The target was an AraC family transcriptional regulator from Bacillota.

Target sequence: MSVFMFLASDKPLKEVKSSYEGDLNKIEISNNMYYSTSYAKDYSDKKYFSGLHWISAKLSAGQFINYLKEQLEVLNEIEIWNMWLESYGLASIKSVHISEVNINDFEFLDGSADTPICLIVKK

Starting minibinder: MDLSEAEELDAFLRAQEDALEAFLARQKDDDSRLTARKNLRIIRRLRRLVAAVANGRASDTDLRRFQAFRRRFRRNGPSSFLRFLDRLARQ

The two are predicted to dock like this:
């Protein structure tokens, strides 16, 4: 089963392309979400959306935190969403300051849930 | 599409909107206020979607989104919304 994860932001995010198949720590971030954008717009009023792919939060947390720190140099916050593409319902939402974000916050996102999950990382 | 079903869904969503507005009005905690505000936006967008379907003004994309919402609502009933509000009230 595929969970749909995406980032939402007020400015375009830097893409991250896969380096090779065996890198278990890799993240992939793509600014093209095609038709999935219409589902994201029900949940977020941000202007830009990027698909996020990782094997697990435990493996990718360090790379992802560094990525977020870089993006938050020019953004005030980034929303990180995890939902089923056709899931509609009220969202579980948490926020955290970038200086305090840790693996447990991303494990909150990595859960399999019937309802949307959102972590807001603030500068 | 059954107009009485759309009216039923809107009435339910309005009740949830009212409950969240009441919750927001009494909350001082920043995270609880953020959660309530974001979920109010979600409910208001769903109500607009239901209204567009009921009025015959829904695009093909709107119809697909409405069918996805209806499938979830039929599958779980209103209980997923009620459990969420109960969790907020306990915070």
């Amino acid at each position: 089963m595929s969970v749909f994860m995406f980032l939402a932001s007020d400015k375009p995010l830097k893409e991250v392309k896969s380096s090779y198949e065996g890198d278990l720590n890799k993240i992939e971030i793509s600014n093209n979400m095609y038709y999935s954008t219409s589902y994201a717009k029900d949940y977020s009023d941000k202007k830009y959306f990027s698909g996020l792919h990782w094997i697990s939060a435990k493996l990718s947390a360090g790379q992802f935190i560094n990525y977020l720190k870089e993006q938050l140099e020019v953004l005030n916050e980034i929303e990180i969403w995890n939902m089923w593409l056709e899931s509609y319902g009220l969202a579980s939402i948490k926020s955290v300051h970038i200086s305090e974000v840790n693996i447990n916050d991303f494990e909150f996102l990595d859960g399999s849930a019937d309802t949307p999950i959102c972590l807001i990382v603030k500068k | 599409m059954d107009l009485s079903e759309a009216e039923e869904l809107d009435a339910f969503l309005r009740a949830q909107e009212d409950a969240l507005e009441a919750f927001l009005a009494r909350q001082k905690d920043d995270d609880s206020r953020l959660t309530a505000r974001k979920n109010l936006r979600i409910i208001r967008r769903l109500r607009r979607l239901v209204a567009a379907v009921a009025n015959g003004r829904a695009s093909d994309t709107d119809l697909r989104r409405f069918q996805a919402f209806r499938r979830r609502f039929r599958r779980n009933g209103p209980s997923s919304f009620l459990r969420f509000l109960d969790r907020l009230a306990r915070q």

All structures and binding effects described here are computed predictions, not experimental measurements.

The first candidate carried R65I in the binder's helix 3, where the arginine formed a salt bridge with the target's D42. Predicted binding was weaker than for the starting design, which remained the incumbent. The model could not place the variant with confidence, but isoleucine cannot pair with an acid, so losing the charge was a plausible cause.

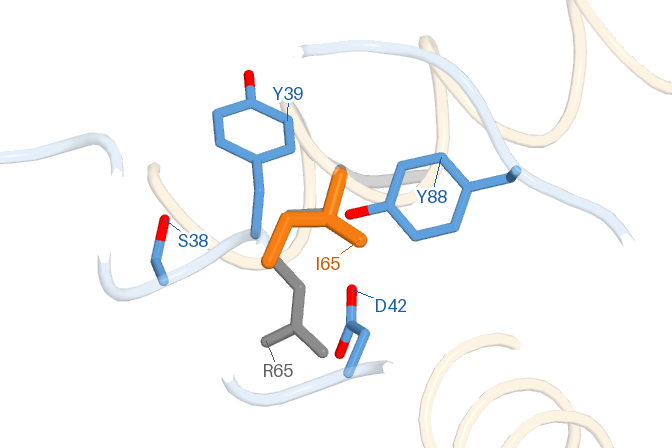
R65I overlaid on the earlier pose near target D42, with the old side chain gray, the new one orange and target residues blue. In every panel, a dashed line is a polar contact in that particular model; some don't hold up in repeat predictions, and the text doesn't count them.

R72F, also in helix 3, replaced an arginine that rested against target Y88. It brought a predicted gain and became the incumbent. The phenylalanine lay across the target's S87, Y88 and G89, suggesting that a flat, nonpolar ring covered this loop better than a flexible, charged chain.

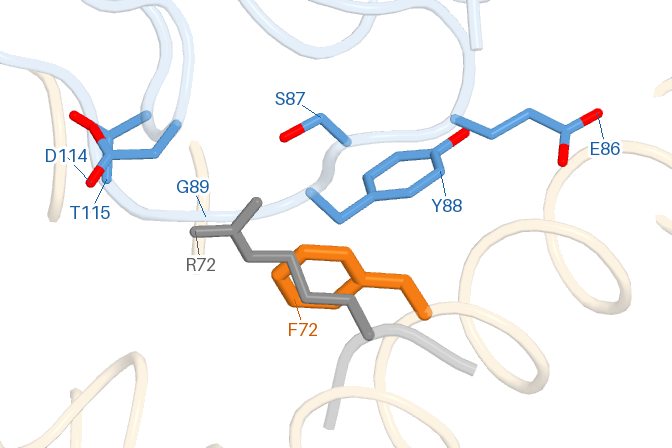
R72F beside target S87, Y88 and G89.

Further along helix 3, N76F changed a residue with no lasting contact with the target. Predicted binding held level, and the mutation was not kept. The ring made no steady contact either, probably because it sat too far away.

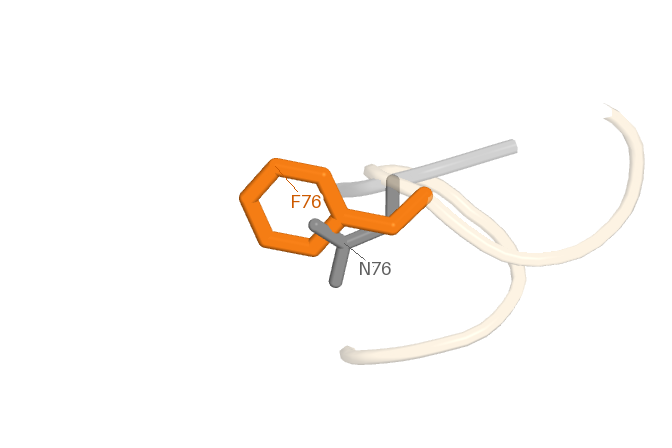
N76F, with no target residue near enough to draw.

The neighboring binder residue, R75, also lacked a stable partner on the target, and the next candidate was R75K. The prediction was essentially unchanged, so the incumbent stood. Lysine preserved the charge and likewise stayed out of the interface.

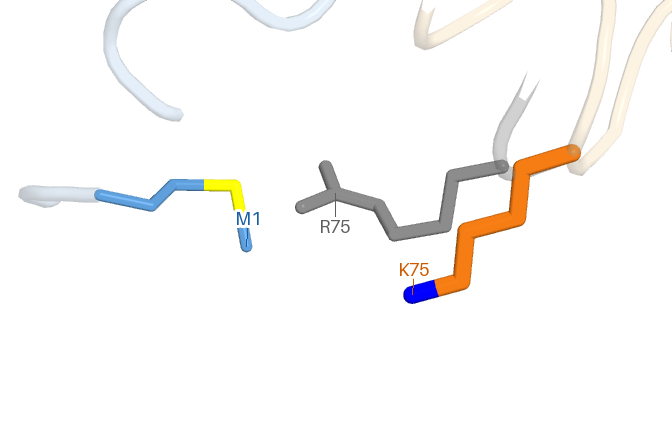
R75K and target M1.

R45Y altered helix 2, where the arginine hydrogen-bonded to the backbone of target K41 and leaned on D42. The predicted loss was large, and the mutation was dropped. No reliable pose emerged, though a rigid, neutral ring would presumably be a poor substitute for a long, positive side chain beside an aspartate.

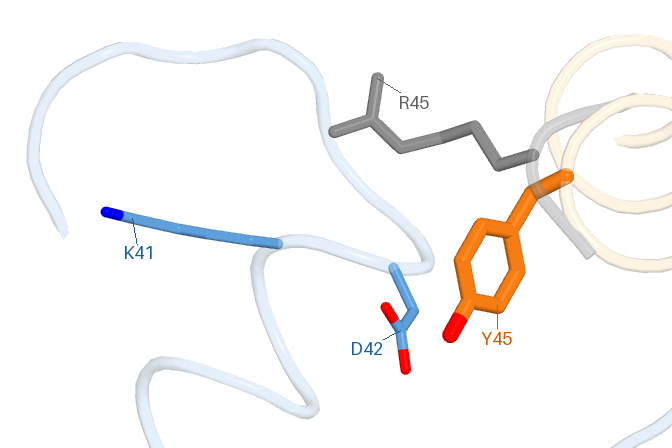
R45Y near target K41 and D42.

In the same helix, N39Y replaced an asparagine that touched target L90 and hydrogen-bonded to the backbone of A91. This was predicted to diminish binding sharply and was rejected. The variant's placement was uncertain, but tyrosine may have been too bulky where a small amide had fitted against the target's main chain.

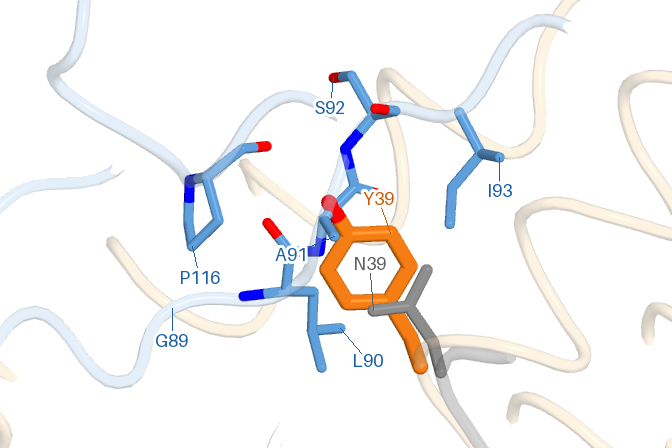
N39Y overlaid on the earlier pose near target L90 and A91.

R75Q removed the charge from the helix 3 arginine that had no steady target contact. Predicted binding stayed about the same, and so did the incumbent. Glutamine found no partner either, which together with the lysine result suggested that this position contributed little.

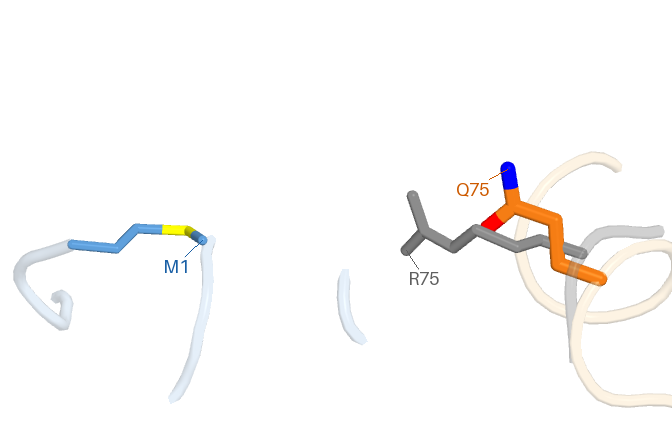
R75Q and target M1.

In helix 4, F81M replaced a phenylalanine that packed against target L90. Predicted binding was weaker, and the candidate was set aside. Methionine only grazed the target's Y88, G89 and L90, so its flexible chain may have filled the space poorly.

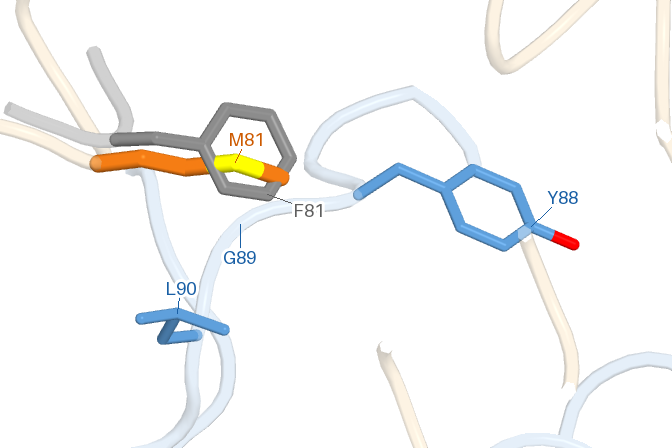
F81M beside target Y88, G89 and L90.

F69M made the same substitution in helix 3, where the ring sat against target Y88. It was predicted to boost binding and joined R72F in the incumbent. Methionine kept the Y88 contact while its surroundings adjusted: binder F73 reached Y88, L46 met target D42, and R45 bonded to the backbone of target Y43, although binder R41 stopped packing against target D45. A more pliable side chain may have let the neighbors settle closer.

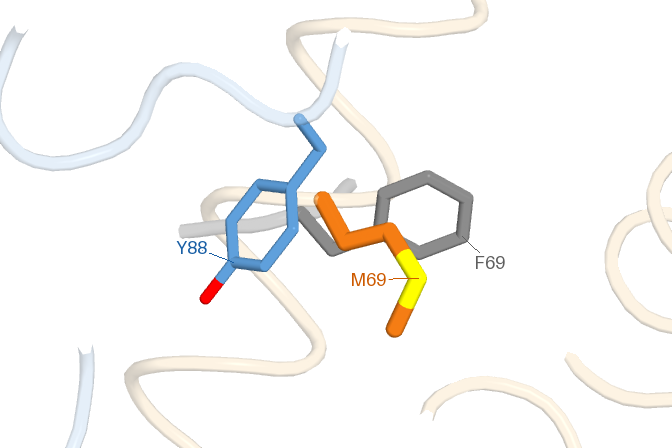
F69M against target Y88.

K38A shortened a helix 2 lysine that formed a salt bridge with target E79 and lay along I93. Predicted binding was much weaker, so lysine stayed. Alanine scarcely reached I93 and could not pair with E79. Both the lysine's charged tip and its hydrocarbon stem had probably been useful.

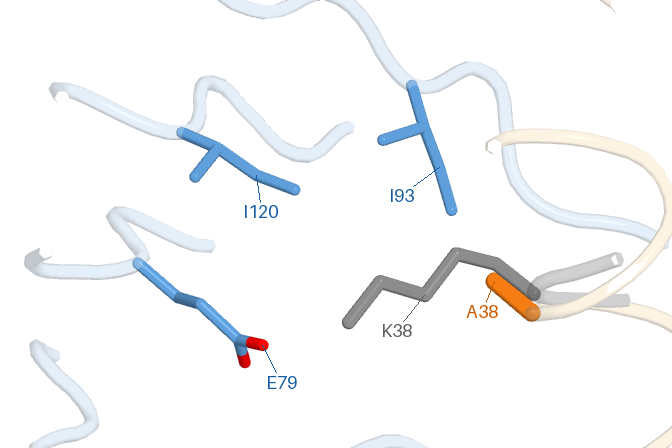
K38A near target E79, I93 and I120.

The next candidate, F84V, changed a helix 4 residue that covered target L90 and A91. There was no clear predicted change, and it was not adopted. Valine retained only L90. New hydrogen bonds from binder S80 and R65 to the target's loop backbone may have offset the losses, which included contacts made by binder F72 and F73.

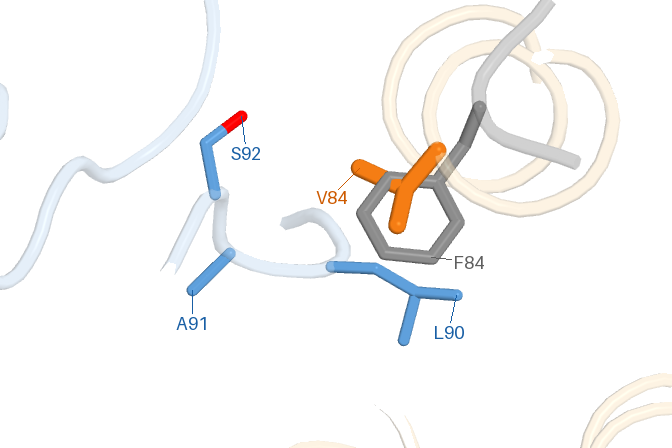
F84V beside target L90, A91 and S92.

L46Y enlarged a helix 2 leucine nestled against target D42 and Y88. The result was a predicted loss, leaving the incumbent in place. Tyrosine packed against the target's Y43 and Y88 and hydrogen-bonded to Y43 and the backbone of Y88 and G89. Elsewhere, however, the salt bridge from binder R41 to target D45 disappeared, as did the contact of binder L34 with target I93. Despite other new contacts, accommodating the ring may have cost more than it returned.

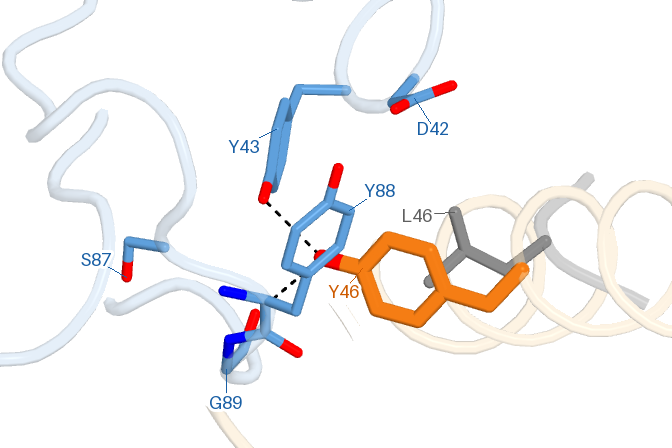
L46Y among target D42, Y43, Y88 and G89.

F81L returned to the helix 4 phenylalanine that rested on target L90. Predicted binding was stronger, and the mutation was carried forward with R72F and F69M. Leucine only brushed L90, and binder R45 lost its bond to the backbone of target Y43, so the contacts did not explain the gain. Branched leucine might have suited the binder's own packing better than phenylalanine or methionine, though methionine had been tried before F69M was present.

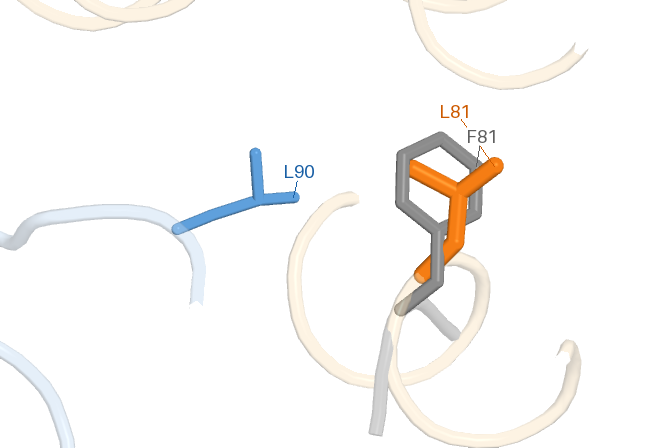
F81L near target L90.

In helix 2, I42M replaced an isoleucine packed against target Y43. A large predicted loss ruled it out. Methionine touched more of the target, reaching D42, Y43 and L90, but binder R41 lost its salt bridge to target D45, while binder R45 and L46 lost contacts with target D42. The longer chain may have nudged the helix away from this acidic patch.

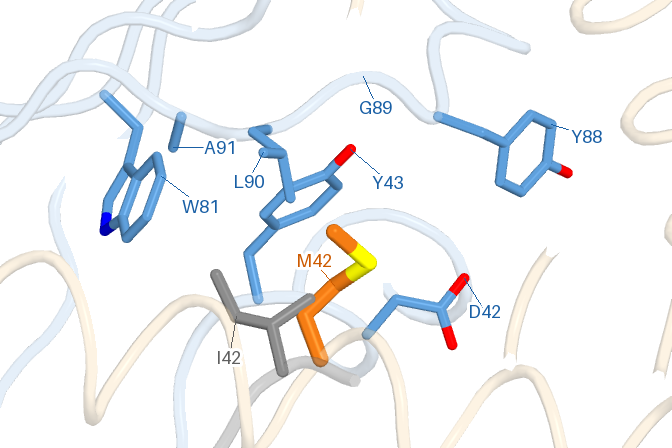
I42M among target D42, Y43 and L90.

S80E placed an acid in helix 4, where serine had no persistent target contact. The prediction hardly moved, and serine was retained. Glutamate met target G89 and hydrogen-bonded to the backbone of L90, but the cost of drawing a charge out of water may have canceled the benefit.

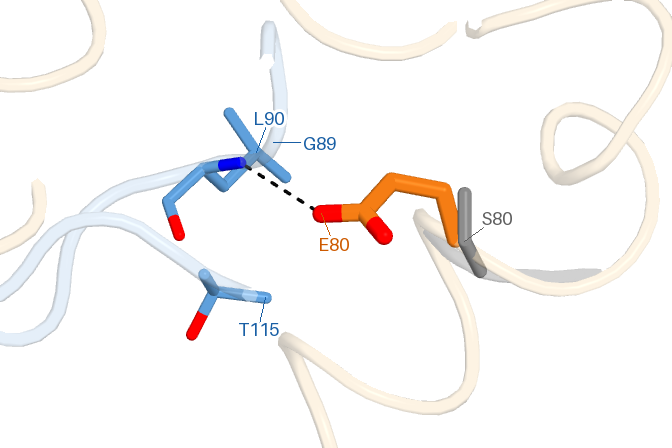
S80E beside target G89 and L90.

T35I replaced a helix 2 threonine that hydrogen-bonded to the backbone of target I93. It was predicted to diminish binding greatly and was discarded. Isoleucine still packed against I93 but had no hydroxyl to offer, probably leaving a backbone group on that strand without a partner.

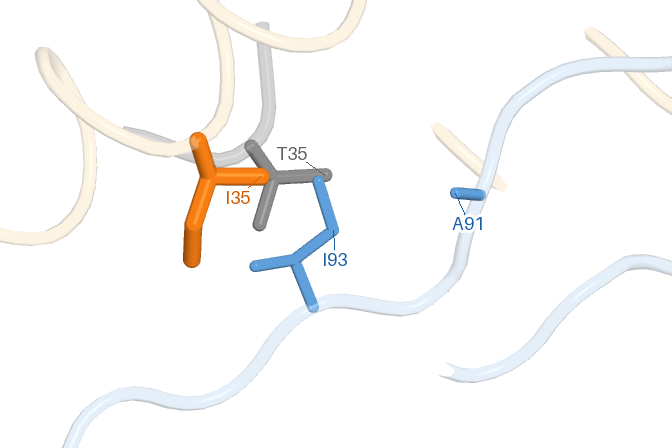
T35I near target A91 and I93.

L46N put a polar amide in place of the helix 2 leucine that contacted target D42 and Y88. Predicted binding was far weaker, and the incumbent was kept. Asparagine made only glancing contact with Y88, and binder R65 stopped packing against target S38 and Y39. Taken with L46Y, this suggested a space best filled by a medium-sized, nonpolar side chain.

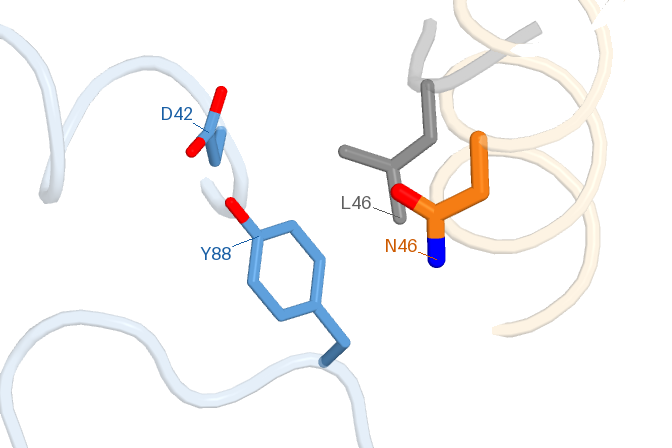
L46N near target D42 and Y88.

The best design overall combined F69M+R72F+F81L. Its predicted binding was much stronger than that of the starting design, and its interface was modeled with confidence.

Final sequence: MDLSEAEELDAFLRAQEDALEAFLARQKDDDSRLTARKNLRIIRRLRRLVAAVANGRASDTDLRRFQAMRRFFRRNGPSSLLRFLDRLARQ

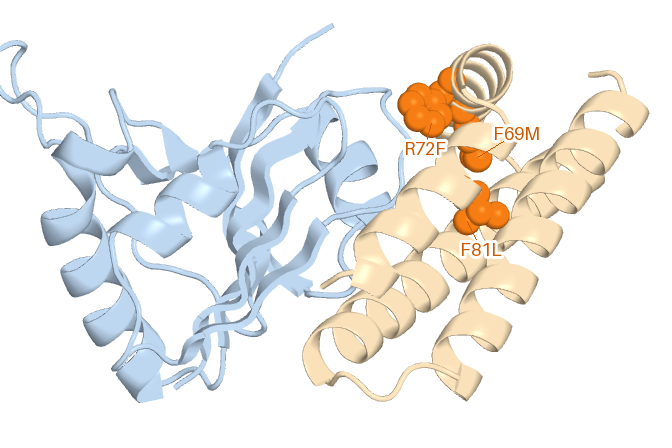
The final complex, with the target pale blue, the binder pale orange and the mutated side chains as orange spheres.

For this target, the predictions favored keeping the binder's helix 2 intact. They called for small polar side chains at T35 and N39 to bond to the backbone of target I93 and A91, and compact hydrophobic ones at I42 and L46 against target Y43 and Y88. The target's acids were best met by long, positive side chains, with binder K38 facing E79, R45 facing D42 and D45, and R65 facing D42. Binder R41 and R71 also formed salt bridges, to target D45 and E86, but were never varied.

The room for predicted gains lay around the target's loop from S87 to L90, which favored phenylalanine at binder position 72, methionine at 69 and leucine at 81. The changes tried at binder positions 75, 76, 80 and 84 made little difference. The predictions argued against removing the paired charges, giving up the backbone hydrogen bonds at 35 and 39, or putting longer or more polar side chains at 42 and 46, even when the new residue touched more of the target.